# Designing a minibinder against a putative pre-16S rRNA nuclease

The target is a putative pre-16S rRNA nuclease from the Patescibacteria group.

Target sequence: MNYLGIDYGEAKIGVALATGPLAEPLTTINTNNAIKILEQLIQKHQIDKIIIGLPDGPVKFQVEEFIQKLRTMNYELITIDETLSSHDAREKLLHTTQSKRRLIEHQVAAALILQNYLDSEVLK

Starting binder sequence: DEDEEEDEVDEEEEEEAVRYLMRAYGMSEEEARAFLRKLRAARRAGPENAQYIYFRILLRRIRRGMRRARRAAAQ

Structure prediction before any mutation:
């Protein structure tokens, strides 16, 4: 079973992949054309499920709209509340360079969201 | 005792990690060793590579799991 993990941001979306029990960062894409690129990634990697984090605050409305679009395309989606674990991961990335931090932060956050989901489903 | 560069996995730790990944994650031996090869490859890409940064976080989780498994076996 193949999974995509998604960390939604206003400008950028982080994407992670899992084809086994361990996730890995895949790419960062622009939010404004994300649906087209996600369709290509889903087909390329034969994705069965999409795991997407639900943030707090005003971005949550945008994430819910994004989820609705994906559901009309018949993708299986699982939403994860990202309050504590994603915050912890993002703090650990603050020591990278500022420009790389933005790109890396979204990808790594997506991988952590996906890994947390996988751990809850596969670890005994 | 040393605080530096704990992201390297020597031969002894690799064998323990392979066993742990197989037991805890249900991986095949081939899958477990493939992950460790990916970690080494990502390390060569550099300290700012997103895969390497993430795999270091994941390695810390795996090491914590291995320590818990060692303690359970000793009891």
């Amino acid at each position: 079973m193949n999974y995509l993990g998604i960390d939604y941001g206003e400008a950028k979306i982080g994407v992670a992949l899992a084809t086994g029990p361990l996730a890995e960062p895949l790419t960062t894409i622009n939010t404004n054309n994300a649906i087209k690129i996600l369709e290509q990634l889903i087909q390329k990697h034969q994705i069965d499920k999409i795991i997407i984090g639900l943030p707090d605050g005003p971005v949550k409305f945008q994430v819910e709209e994004f989820i609705q679009k994906l559901r009309t395309m018949n993708y299986e989606l699982i939403t994860i509340d990202e309050t504590l674990s994603s915050h912890d991961a993002r703090e650990k990335l603050l020591h990278t360079t500022q420009s790389k931090r933005r790109l890396i932060e979204h990808q790594v956050a997506a991988a952590l969201i996906l890994q947390n989901y996988l751990d809850s489903e596969v670890l005994k | 005792d040393e605080d530096e560069e704990e992201d390297e996995v020597d031969e002894e730790e690799e064998e323990e990690a392979v066993r742990y990944l197989m037991r805890a994650y249900g991986m095949s031996e081939e899958e477990a060793r493939a992950f460790l090869r990916k970690l080494r490859a990502a390390r060569r890409a550099g300290p700012e590579n997103a895969q390497y940064i993430y795999f270091r976080i994941l390695l810390r989780r795996i090491r914590r799991g291995m320590r818990r498994a060692r303690r359970a076996a000793a009891q």

All structures and binding effects described here are predicted by computation, not measured.

## Trial 1

Problem: Binder K38, in helix 3, forms a salt bridge with target E24, and binder L58, in helix 4, rests against target L22 and Q115. What does K38Y/L58R do to the starting design?

Solution: The pair is predicted to be strongly deleterious. No reliable binding pose emerges, so new contacts cannot be assigned. Removing a salt bridge and placing a charge beside a leucine are both plausible costs.

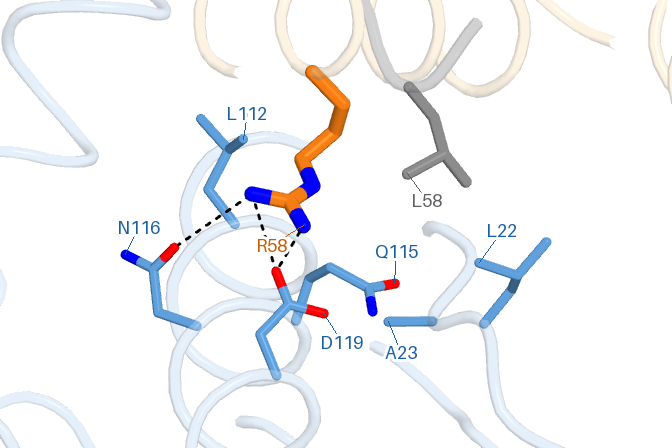
L58R near target L22, Q115 and D119, with the old side chain gray, the new one orange and target residues blue. The close-ups each come from a single predicted structure, whose polar contacts are dashed; the description keeps to bonds found in a majority of the models.

## Trial 2

Problem: Binder Y25, in helix 2, touches target P21, L22 and L123 and hydrogen-bonds to D119. Binder Y54, in helix 4, sits among target A23, E24, P25, V108, A111 and L112 and hydrogen-bonds to Q115. How does Y25W/Y54M fare?

Solution: The predicted effect is deleterious. W25 touches only target Q115, while M54 reaches target P25, A111, L112 and Q115. Both positions lose packing, which probably outweighs gains such as a salt bridge from binder E48 to target R101.

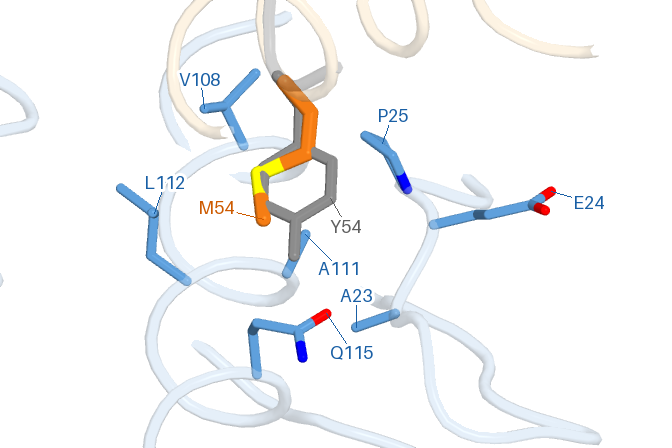
Y54M among target P25, A111, L112 and Q115.

## Trial 3

Problem: In binder helix 4, Q51 hydrogen-bonds to target E24 and touches P25, while F55 lies against target E24. What follows from Q51F/F55N?

Solution: This change is predicted to be deleterious. F51 still touches target P25 but lacks the hydrogen bond, and N55 makes no lasting contact. The likely cost is that target E24 loses partners at both positions.

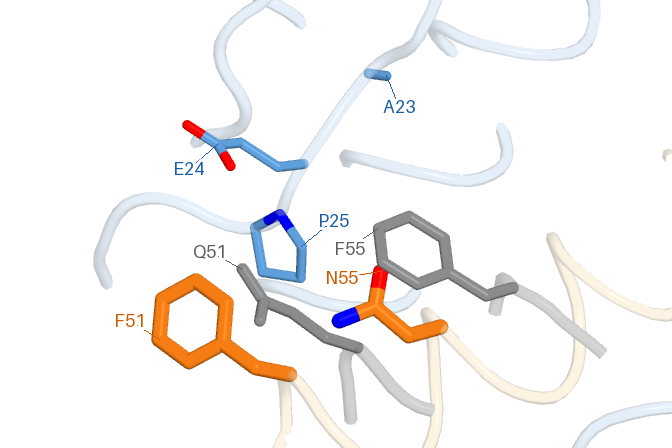
Q51F/F55N beside target A23, E24 and P25.

## Trial 4

Problem: Binder M27, in a loop, touches target P21 and L22, and binder F55 meets target E24. What is the effect of M27W/F55D?

Solution: A strongly deleterious effect is predicted. W27 keeps the methionine's partners, but D55 has no stable contact, and binder Y25 loses target P21 and L22. The tryptophan may crowd out Y25, and the aspartate may repel target E24.

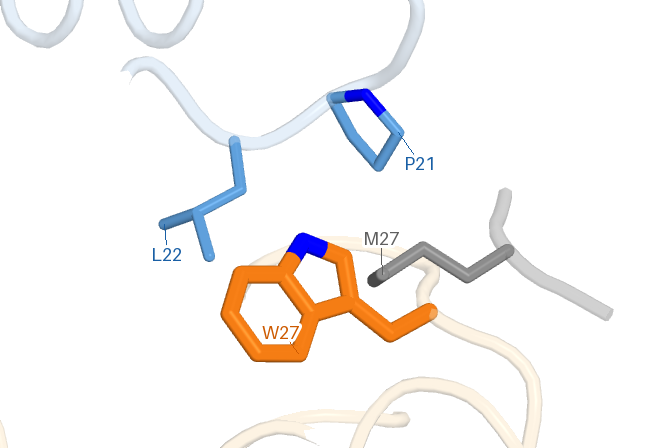
M27W beside target P21 and L22.

## Trial 5

Problem: Binder Y25 touches target P21, L22 and L123 and bonds to D119, while binder Q51 contacts target E24 and P25. How does Y25R/Q51L compare?

Solution: It is predicted to be deleterious, so the starting design remains the running best. R25 forms a salt bridge with target D119 but gives up the tyrosine's packing, and L51 keeps only target P25. The new charge pair apparently cannot repay these losses.

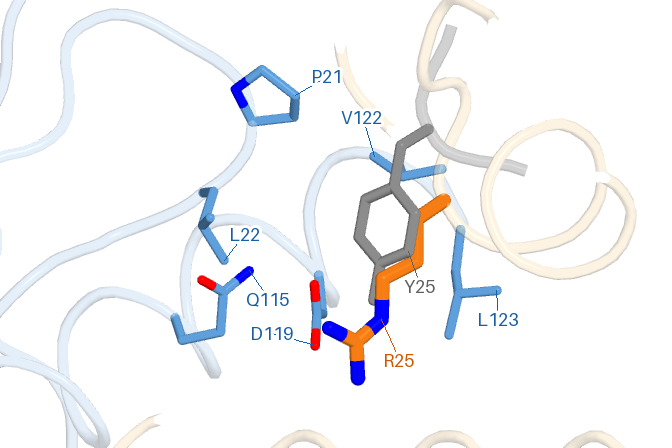
Y25R near target P21, L22, D119 and L123.

## Trial 6

Problem: Binder A50, early in helix 4, touches target I104 and Q107. Binder Y54 lies between target A23–P25 and the helix bearing Q115, its hydrogen-bond partner. What does A50P/Y54F do?

Solution: The pair is predicted to be beneficial and becomes the running best. P50 keeps the alanine's partners, and F54 contacts target A23, E24, P25, A111, L112 and Q115. This largely nonpolar site seems to need the ring more than the hydroxyl, and proline is often tolerated near a helix's start. Neither substitution can be credited alone.

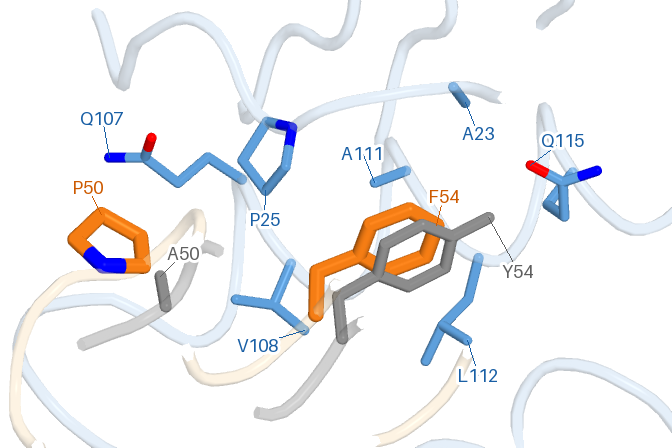
A50P/Y54F with target P25, Q107, A111, L112 and Q115.

## Trial 7

Problem: Binder P47, in a loop, has no persistent target contact, while F54 spans target A23–P25, A111, L112 and Q115. How does P47D/F54I fare?

Solution: The prediction is strongly deleterious. D47 also lacks a partner, and I54 gains target V108 but loses A23, E24 and Q115. A short, branched side chain probably cannot span the site as a ring does, though removing the proline may also alter the loop.

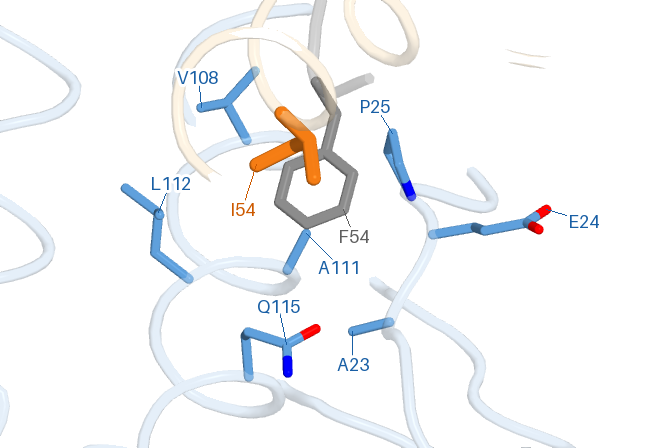
F54I among target A23, E24, P25, V108 and Q115.

## Trial 8

Problem: Binder L36, in helix 3, makes no stable target contact, and Q51 now hydrogen-bonds to the backbone of target P25. What follows from L36F/Q51K?

Solution: Predicted to be beneficial, both substitutions join the running best. K51 forms a salt bridge with target E24 and lies against P25, a natural fit for a charged tip on a hydrocarbon stem. F36 has no target partner, but it could contribute through the binder's fold.

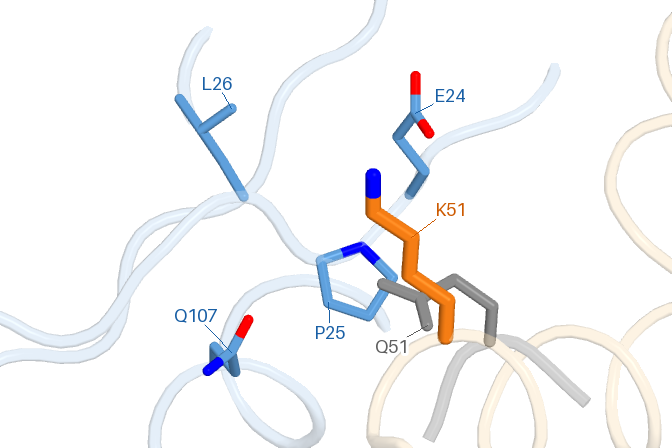
Q51K near target E24, P25, L26 and Q107.

## Trial 9

Problem: Binder K51 pairs with target E24 and touches P25, while binder R56, in helix 4, has no regular target partner. What is the effect of K51H/R56Y?

Solution: Together they are predicted to be deleterious. H51 stays against target P25 and bonds to its backbone but loses the salt bridge, and Y56 meets target K92. Each substitution removes a positive charge, and the contacts alone do not show which is costly.

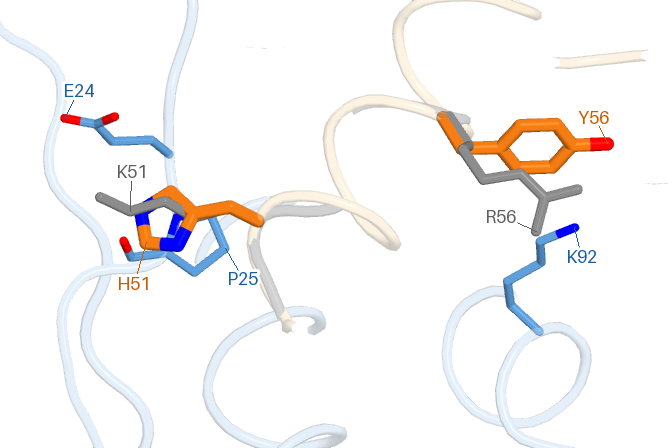
K51H/R56Y with target E24, P25 and K92, the old binder overlaid on the new pose.

## Trial 10

Problem: Binder Y25 now covers target P21, L22, V122 and L123 and bonds to D119. Binder E31, in helix 3, has no lasting target contact. How does Y25Q/E31Y compare?

Solution: The predicted outcome is deleterious. Q25 only grazes target P21, D119 and V122. Y31 touches target G20, P21 and L22 and bonds to the L22 backbone, but this apparently does not replace the ring at position 25.

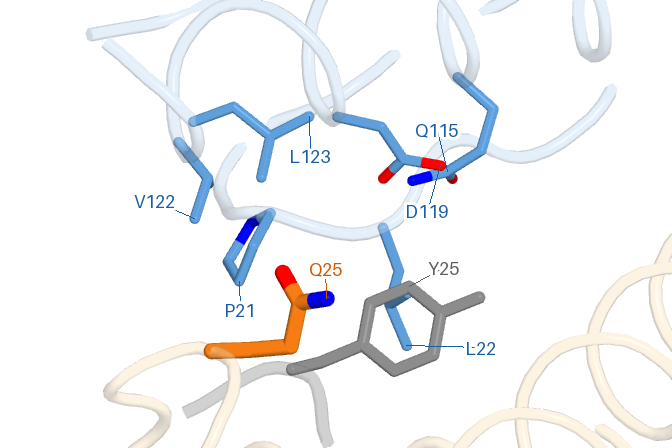
Y25Q near target P21, L22, D119, V122 and L123.

## Trial 11

Problem: Binder E31 lacks a target partner, and K51 engages target E24 and P25. What does E31A/K51H do?

Solution: It is predicted to be neutral, and the running best stands. A31 makes no stable contact, and H51 again trades the salt bridge for a bond to the backbone of target P25. Histidine thus seems tolerable here, which suggests that R56Y contributes to the loss in trial 9.

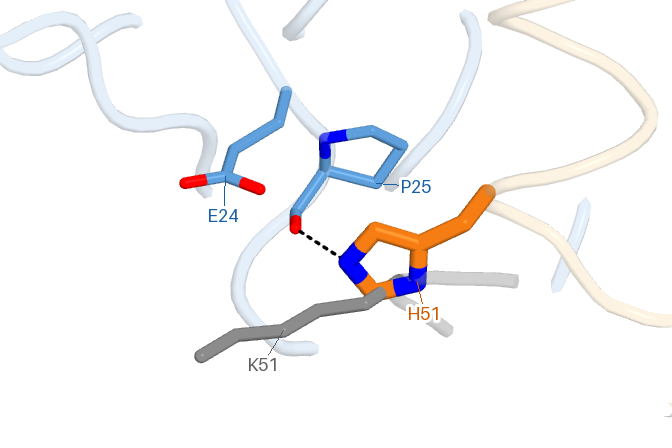
K51H beside target E24 and P25.

## Trial 12

Problem: Binder K51 contacts target E24 and P25, and binder L58 lies against target L22 and Q115. How does K51Y/L58M fare?

Solution: This pair is predicted to be strongly deleterious. Y51 touches target E24 and P25 and bonds to the P25 backbone, without a salt bridge. M58 keeps only target Q115. Binder Y25 also loses target L123 and its D119 bond, and binder F54 loses target Q115, so the new shapes may disturb packing across the interface.

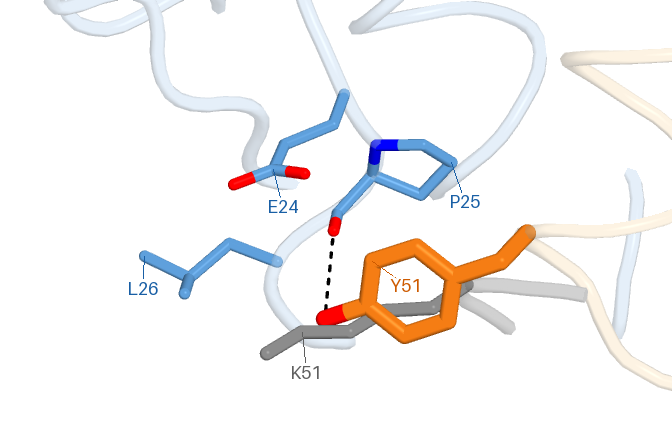
K51Y beside target E24, P25 and L26.

## Trial 13

Problem: In binder helix 4, I57 touches target L112, and R61 hydrogen-bonds to target N116 and forms a salt bridge with D119. What follows from I57V/R61N?

Solution: A neutral effect is predicted, and neither substitution is kept. V57 touches target L93 instead, and N61 has no persistent contact. The arginine's bonds may be worth little, as is common where water competes for polar groups.

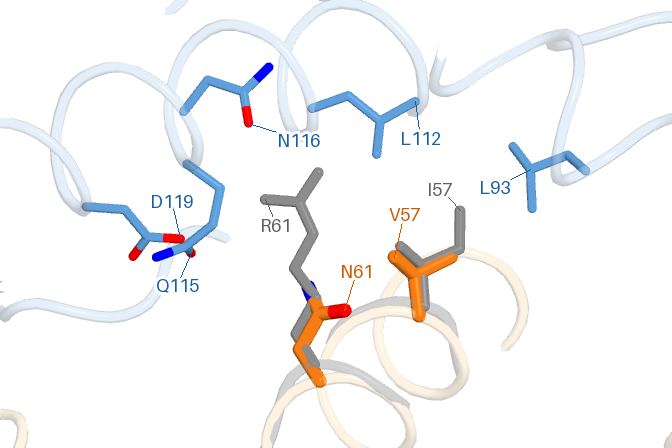
I57V/R61N with target L93, L112, N116 and D119.

## Trial 14

Problem: Binder Y25 covers target P21, L22, V122 and L123 and bonds to D119, while binder K38 pairs with target E24. What is the effect of Y25E/K38R?

Solution: The combination is predicted to be deleterious. E25 loses the packing and brings a negative charge close to target D119. R38 only brushes target E24, and binder K51 loses its salt bridge too. Repulsion and lost contacts probably both contribute.

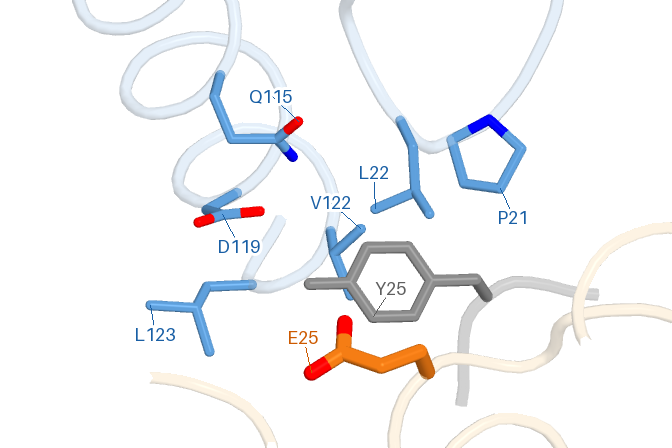
Y25E near target P21, L22, D119 and L123.

## Trial 15

Problem: Binder Y25 and R61 both engage target D119. The tyrosine also covers target P21, L22, V122 and L123, and the arginine bonds to target N116. How does Y25K/R61L compare?

Solution: The prediction is deleterious. K25 forms a salt bridge with target D119, L61 has no stable partner, and the binder shifts, separating K38 from target E24 and L58 from target L22 and Q115. As in trial 5, a charge pair seems a poor exchange for the ring's packing.

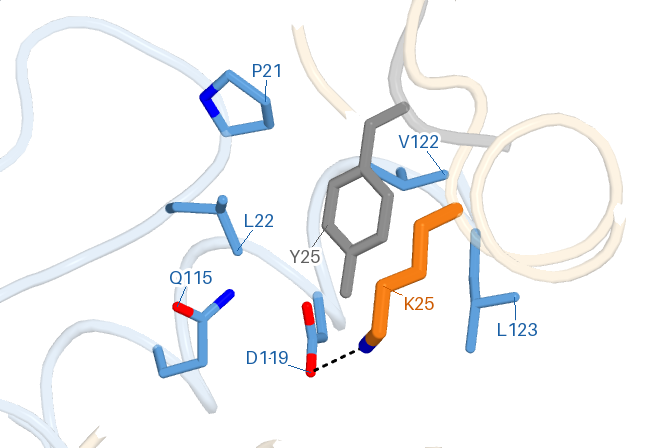
Y25K near target L22, Q115, D119 and L123.

## Trial 16

Problem: Binder E5, in helix 1, has no regular target contact, and A24, in helix 2, grazes target V122 and L123. What does E5D/A24R do?

Solution: The change is predicted to be neutral and is not carried forward. D5 has no partner, and R24 only skims target D119, L123 and K124. Binder Y25 loses its hydrogen bond to target D119, hinting that this bond matters less than its packing.

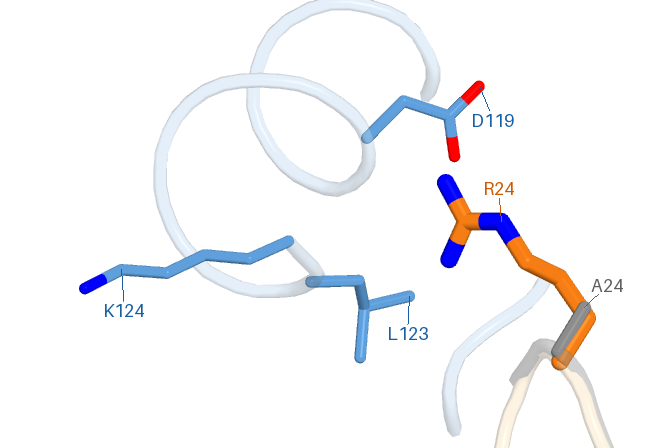
A24R near target D119, L123 and K124.

## What this target wants from a binder

The overall best is the design from trial 8, carrying L36F/A50P/Q51K/Y54F. Together these substitutions are predicted to be strongly beneficial relative to the start, and the interface is modelled with confidence.

Final binder sequence: DEDEEEDEVDEEEEEEAVRYLMRAYGMSEEEARAFFRKLRAARRAGPENPKYIFFRILLRRIRRGMRRARRAAAQ

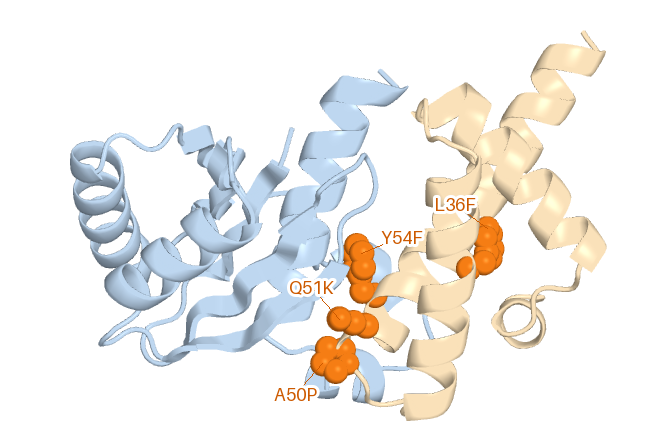
The final complex, with the target pale blue, the binder pale orange and side chains that differ from the start as orange spheres.

Because substitutions come in pairs, preferences at single positions are inferences. The predictions favor a nonpolar core on the binder: phenylalanine at 54, between target A23–P25 and the helix bearing A111, L112 and Q115; tyrosine at 25, over target P21, L22, V122 and L123; and leucine at 58, which joins binder M27 and F35 around target L22.

Around target E24, they favor binder lysines at 38 and 51 and phenylalanine at 55, with histidine apparently tolerated at 51. Proline fits at binder position 50, beside target Q107, while positions 5, 24, 57 and 61 seem to allow some variation.

The predictions disfavor replacing the binder's ring at 54 with methionine or isoleucine, or the one at 25 with tryptophan, glutamine or a charged residue. Designs with tryptophan at 27, tyrosine or arginine at 38, leucine, phenylalanine or tyrosine at 51, small polar residues at 55, or arginine or methionine at 58 also fare worse. Overall, the predictions favor adding a salt bridge only where the existing packing is preserved.